# Designing a minibinder against a lipocalin-like protein

The target is the lipocalin-like domain-containing protein from Acidihalobacter.

Target sequence: MRAWYRGFGLLGLLGALLLGGCAAHNPLLGQWTFERYSGGGDLGSVLGGLAAPFSKGTTVEFTSSTMIVSQGDQKSRIAVDHYDIKGNRVTVWLKSTPSVIRAETYVVSDDGQSISHELAGSGMNEVFTRKPGA

Starting binder sequence: MSSRFINRFAKAAGAAPGDDREEIKKNYKKLKKQAKKIDEKGSPDQKELAKEILKVLKEAFGFEDE

This is the structural model for those sequences.
């Protein structure tokens, strides 16, 4: 009846590890292309509609150590201090300068194909989709 | 992220070819026209975001006139 937590030992641990680091897996890793703004009600729709042309063509890549933001021919590399992963909610801690670390939180969709990030508490979200062919 | 989001507008404006700068100007004018509505009806955070976007776009063109 309670023997199941005996498997707490070897097989349980190996199962978790063998599931491709499902617990250690960072679903934010990879390349993402800006798709749209969403949320924020009527005024958020106005802001999003006017802002979207300036965000078109933006890609973001998350690696284990770097966030790479590309737009047009410009590329910015930001060092990642670490990730905090709570299921589909991933917080990336970025070294904005040598002495300043900032956190950004992304919510990854259940199918892993989109992410969202809320802008400045505005209720408006920046939505990206996973880059095709990744 | 807000600063990087806002600076994206400045970089796009500053790096854009002539045609893109005219489209950016048109979008700035539209946002400026809508800013009154946001200032009257927006949440405090929406008001601040709109102000920051306008400030960055104005600074990107501000070396031209303000």
């Amino acid at each position: 009846m309670r023997a199941w937590y005996r498997g707490f030992g070897l097989l349980g641990l190996l199962g978790a590890l063998l599931l491709g680091g499902c617990a250690a897996h960072n679903p934010l890793l990879g390349q993402w292309t800006f798709e749209r703004y969403s949320g924020g009600g009527d005024l958020g729709s106005v802001l999003g509609g006017l802002a979207a042309p300036f965000s078109k063509g933006t890609t973001v890549e998350f690696t284990s150590s770097t966030m790479i933001v590309s737009q047009g021919d410009q590329k910015s590399r930001i060092a990642v201090d670490h990730y905090d992963i709570k299921g589909n909610r991933v917080t990336v801690w970025l070294k904005s300068t040598p002495s300043v670390i900032r956190a950004e939180t992304y919510v990854v969709s259940d199918d892993g194909q989109s992410i969202s990030h809320e802008l400045a508490g505005s209720g408006m979200n920046e939505v990206f989709t996973r880059k095709p062919g990744a | 992220m807000s600063s990087r989001f806002i600076n994206r507008f400045a970089k796009a404006a500053g790096a854009a070819p002539g045609d893109d700068r005219e489209e950016i100007k048109k979008n700035y004018k539209k946002l400026k026209k809508q800013a009154k509505k946001i200032d009257e009806k927006g949440s405090p955070d929406q008001k601040e975001l709109a102000k920051e976007i306008l400030k960055v776009l104005k600074e990107a063109f501000g070396f031209e006139d303000e």

All structures and effects on binding described here are computed predictions, not measurements.

## The binder's three helices

Round 1 mutates the binder from R to A at position 8 and L to N at position 31, and the variant ranks lower. Neither it nor the starting design is placed reliably on the target, so contacts cannot explain the drop.

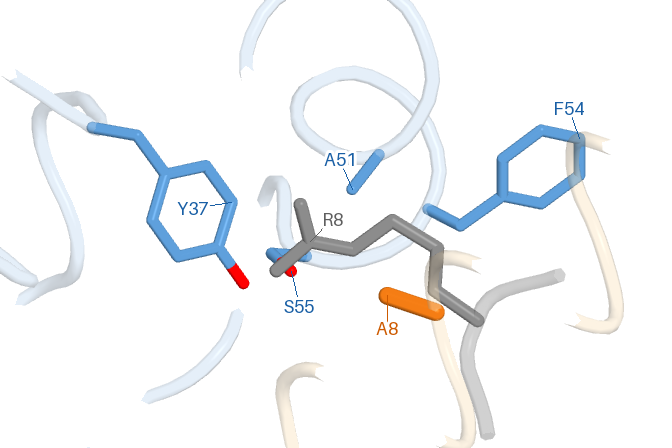
R to A at position 8 near target Y37, A51, F54 and S55, with the old binder overlaid on the new pose (old side chain gray, new orange, target residues blue). In every panel, a dashed line is a polar contact in that particular model; a bond that most other predictions lack is treated as absent in the text.

In round 2, N to V at position 27 and D to T at position 45 leave predicted binding essentially unchanged. The binding mode stays uncertain, and the starting design is retained.

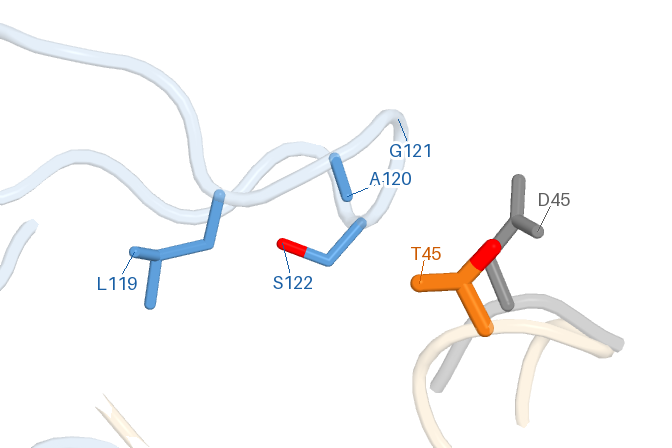
D to T at position 45, beside target L119 to S122.

Round 3 combines F to Q at position 9, K to L at position 37 and L to T at position 49, and computed binding goes down. Losing large hydrophobic side chains may be costly, but no dependable pose supports that inference.

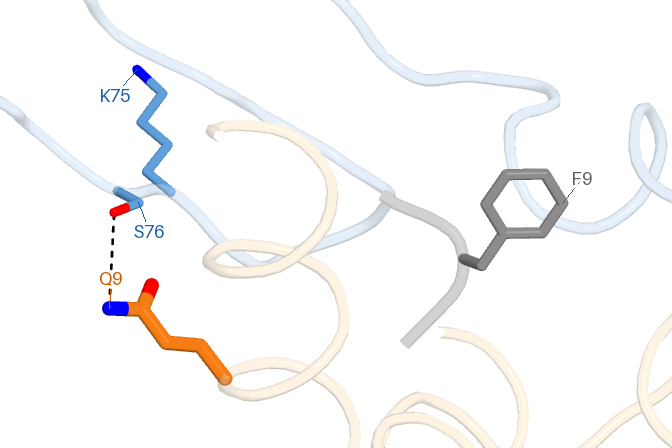
F to Q at position 9 near target K75 and S76, with the old binder overlaid on the new pose.

Round 4, with M to R at position 1, S to A at position 2 and L to Q at position 57, is predicted to be neutral. The interface remains undefined, and none is kept.

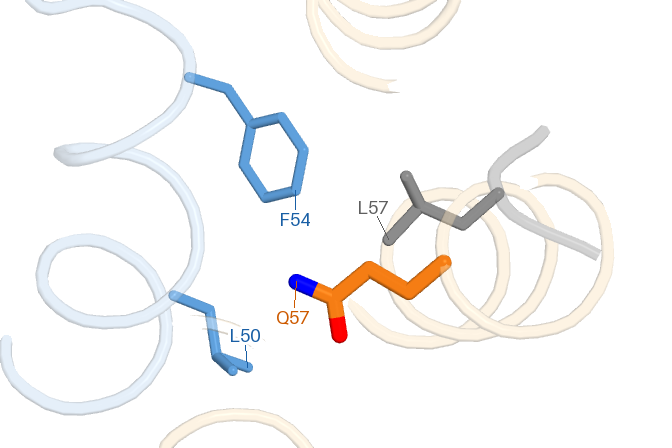
L to Q at position 57, with target L50 and F54.

With F to M at position 9, Q to L at position 46 and L to Y at position 49, predicted affinity decreases in round 5. Again, there are no trustworthy contacts to interpret.

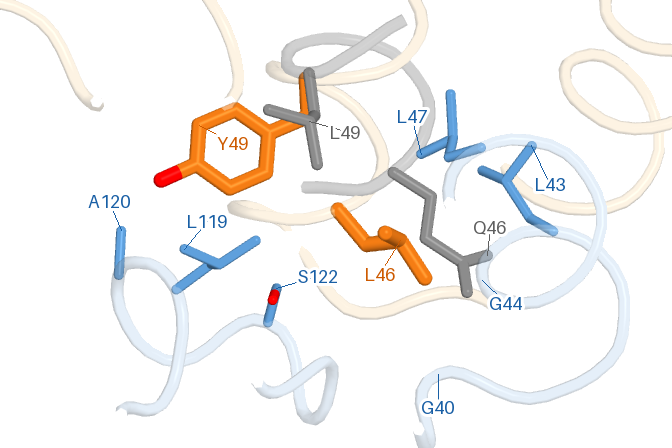
Q to L at position 46 and L to Y at position 49, near target L43, L47, L119 and S122.

Round 6 introduces F to D at position 5, R to E at position 8 and I to E at position 53, a set predicted to be deleterious. Carboxylates are poor substitutes for hydrophobic groups, though without a settled pose the cause is unknown.

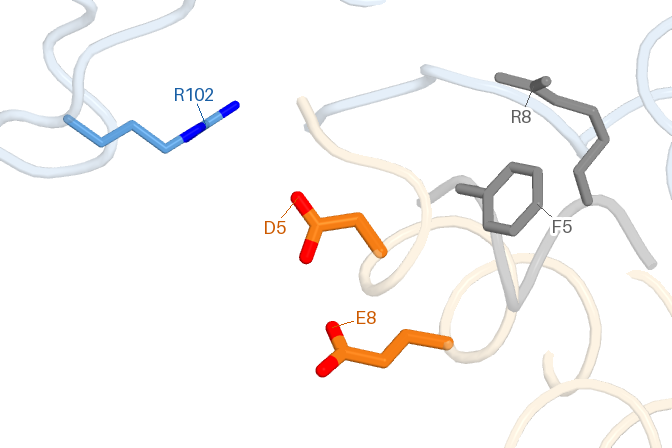
R to E at position 8 and F to D at position 5 near target R102, with the old binder overlaid on the new pose.

In round 7, A to V at position 13 and I to V at position 53 improve predicted binding, giving the best design so far. The binder now adopts a defined pose, with its V13 against target F54 and its V53 against target L47. Valine plausibly suits these nonpolar helical residues, although neither mutation is tested alone.

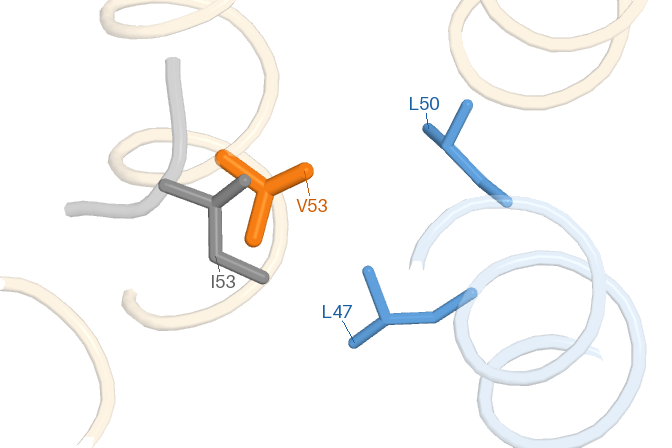
I to V at position 53, with target L47 and L50.

## Binder helix 1 and the target's strands

Round 8 adds F to Q at position 5 and N to S at position 27 to that design, and predicted affinity decreases sharply. Beforehand, binder F5 rests on target Y37 and L119, and binder N27 on target L50. Afterwards, the pose is uncertain. Replacing an aromatic ring with a polar amide in a hydrophobic site is a likely cause, but the serine may contribute.

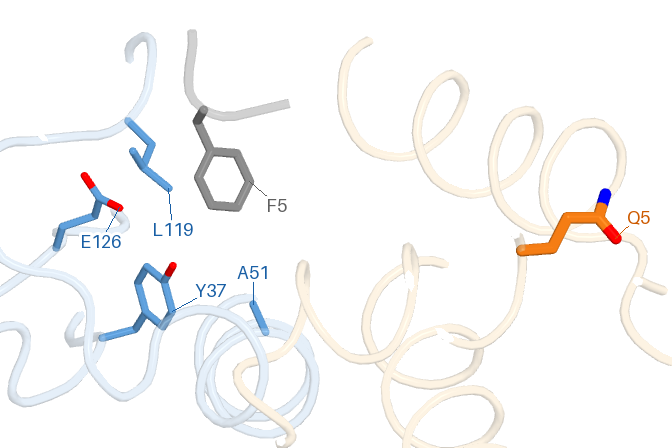
F to Q at position 5 near target Y37, A51, L119 and E126, with the variant overlaid on the earlier pose.

The round 9 variant, with R to Y at position 4 and I to V at position 24, ranks lower. In the best design so far, binder R4 forms a salt bridge with target E104 despite lying near the positive target R102, and binder I24 meets target F54. The variant cannot be placed reliably, perhaps because tyrosine lacks the charge and valine has less reach.

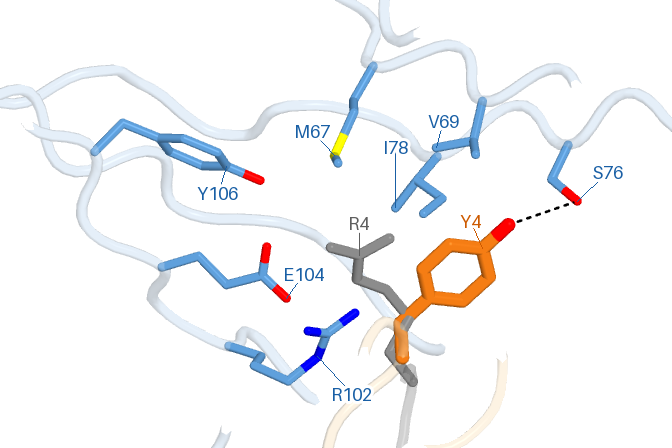
R to Y at position 4, with target M67, I78, R102 and E104.

## The target's helical surface

Round 10 brings N to R at position 27, Q to A at position 34 and Q to L at position 46, and computed binding goes up greatly. All three are carried forward. Binder R27 keeps the contact with target L50 and adds a hydrogen bond to the backbone of target G49, while binder A34 still meets target V46.

Binder Q46 touches target L43 and S122 and hydrogen-bonds to the backbone of G40 and S122. Leucine gives up those bonds but lies against target G40, L43, G44, S122 and M124, suggesting that nonpolar coverage matters more here. Binder R4 also gains contact with target M67, and binder F9 with target L50. The leucine cannot take sole credit, since it also appears in the lower-ranked round 5 variant.

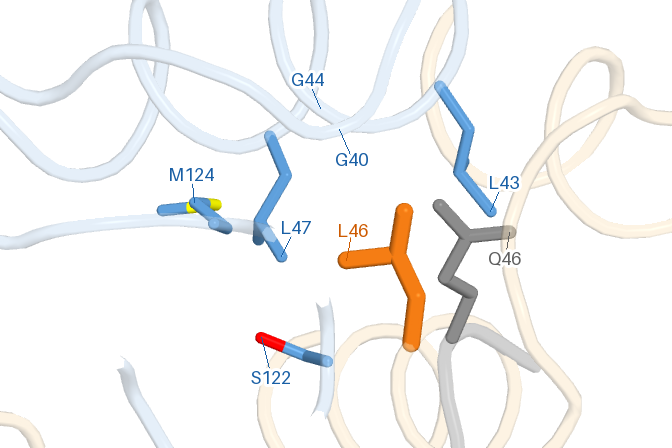
Q to L at position 46, among target G40, L43, G44, S122 and M124.

In round 11, S to R at position 2, I to N at position 38 and A to V at position 50 are together predicted to be beneficial, and the variant becomes the best design so far. Where binder A50 only grazes target L43 and L47, valine sits against both, probably filling spare room. Binder N38 reaches target L43, whereas isoleucine has no persistent contact. Binder position 2 trades target A120 for a backbone hydrogen bond with target R102, which binder M1 now also touches. The hydrogen bond from binder S3 to R102 is lost, as is the contact between binder L46 and target M124.

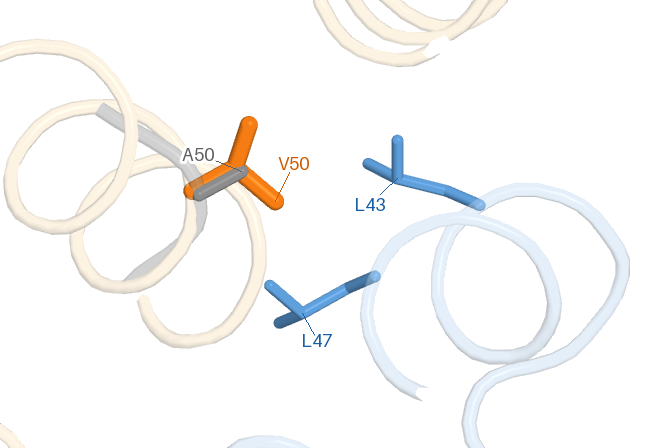
A to V at position 50, with target L43 and L47.

Round 12 tests F to I at position 9, K to Y at position 30 and L to M at position 31, and predicted binding is strongly reduced. Binder F9 spans target L50, A51 and F54, but isoleucine reaches only F54. Positions 30 and 31 keep their partners, which points tentatively to the missing ring. New contacts, including a hydrogen bond from binder R8 to target Y37, do not compensate.

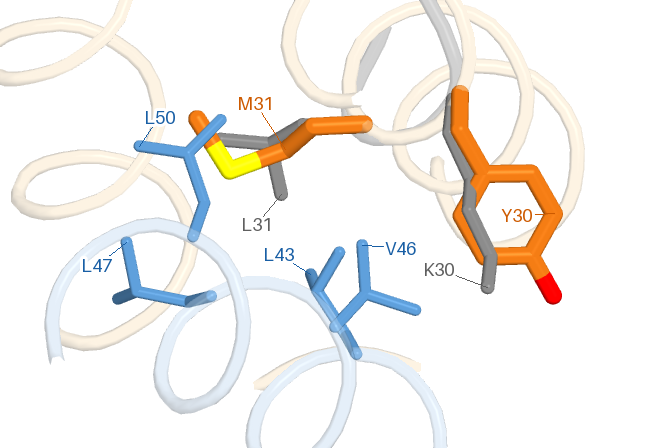
L to M at position 31 and K to Y at position 30, with target L43, V46, L47 and L50.

## The binder's loops

Round 13 makes M to Q at position 1 and E to G at position 40, and the variant ranks about the same. Glutamine touches target R102 as methionine does, and binder position 40 has no lasting target contact either way. Neither mutation is retained.

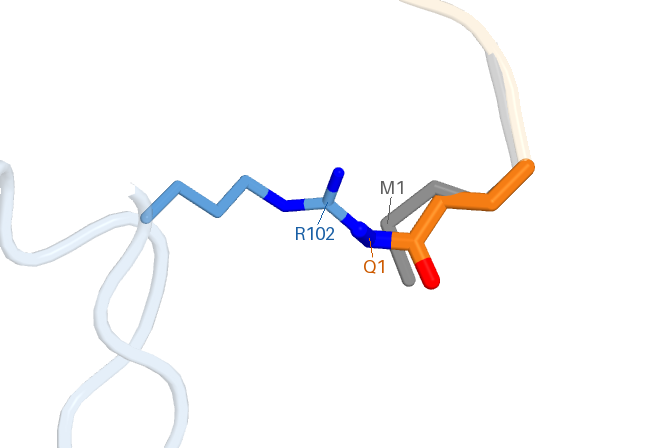
M to Q at position 1, beside target R102.

After S to P at position 43 and D to G at position 45 in round 14, computed binding holds roughly level. Binder P43 meets target S122 more fully than serine does, while binder G45 only brushes the target loop where aspartate rests on G121. These shifts may cancel or matter little, and the round 11 design stands.

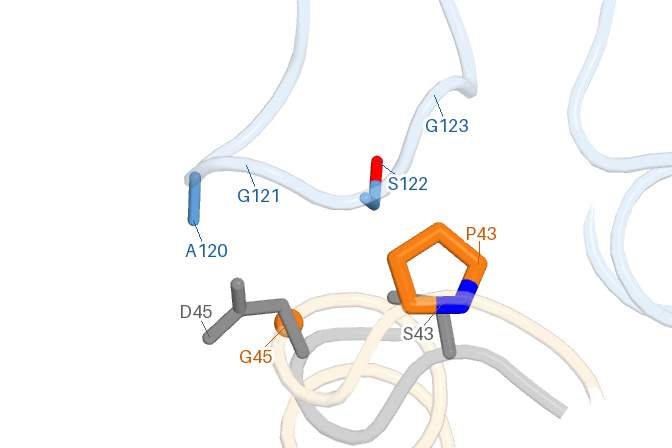
D to G at position 45 and S to P at position 43, along target A120 to G123.

## Contacts around target E104, L47 and F54

Round 15 pairs R to Y at position 4 with V to F at position 50 and is predicted to be highly deleterious. Binder position 4 exchanges target M67 and the E104 salt bridge for contact with target I78. Binder F50 still meets target L43 and L47, but its bulk may displace the helices, since binder F9 loses target L50 and binder K30 loses target V46. Either mutation could be responsible.

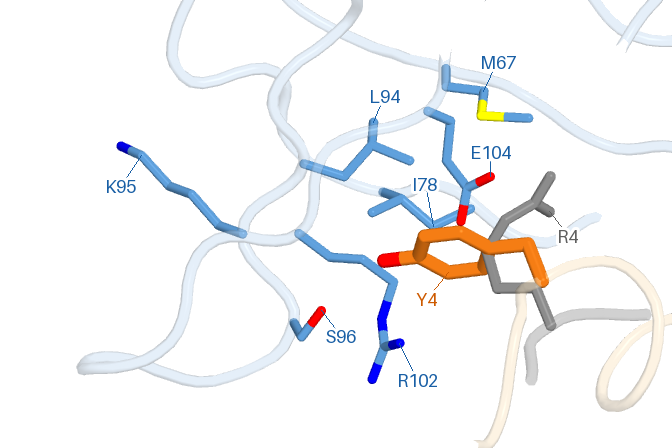
R to Y at position 4, with target M67, I78, L94, R102 and E104.

In round 16, F to L at position 9, A to L at position 12 and L to Y at position 31 yield a variant that ranks far lower. Binder L9 loses target L50, binder L12 adds target Q71 to F54, and binder Y31 exchanges target L47 for G49. Despite a new salt bridge from binder K41 to target D42, binder K30 and A34 leave target V46, and binder R27 no longer lies against target L50. The larger tyrosine may push helix 2 out of position.

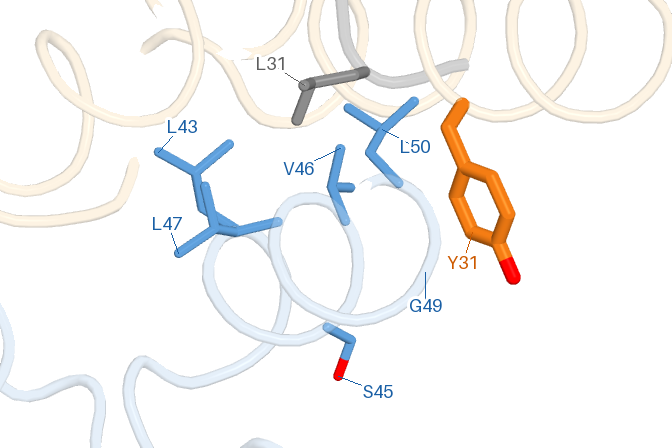
L to Y at position 31, with target V46, L47, G49 and L50.

## The interface as a whole

The best design overall comes from round 11 and carries the mutations of rounds 7, 10 and 11. It ranks far higher than the start, and its interface is modelled with confidence.

Final binder sequence: MRSRFINRFAKAVGAAPGDDREEIKKRYKKLKKAAKKNDEKGSPDLKELVKEVLKVLKEAFGFEDE

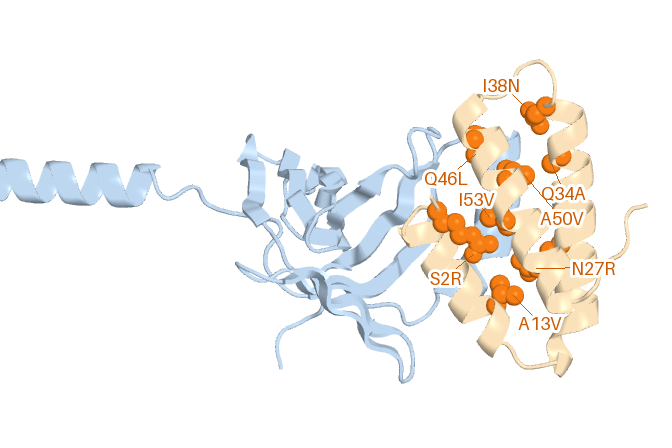
The final complex, with the target pale blue, the binder pale orange and side chains that differ from the start as orange spheres.

The predictions favor a binder that covers target L43, V46, L47, L50 and F54 with closely fitted nonpolar side chains. On the binder, this means phenylalanine at position 9, leucine at 31 and 46, and valine at 13, 50 and 53, with F5 covering target Y37 and L119. Binder arginines supply polar contacts: R4 with target E104, R8 with target E126, and R27 with the backbone of target G49. Binder positions 1, 40, 43 and 45 appear tolerant.

The predictions disfavor polar residues at binder position 5, losing the ring at 9, tyrosine in place of R4, and bulky aromatics at 31 or 50. Because every round changes several residues together, each of these preferences remains an inference.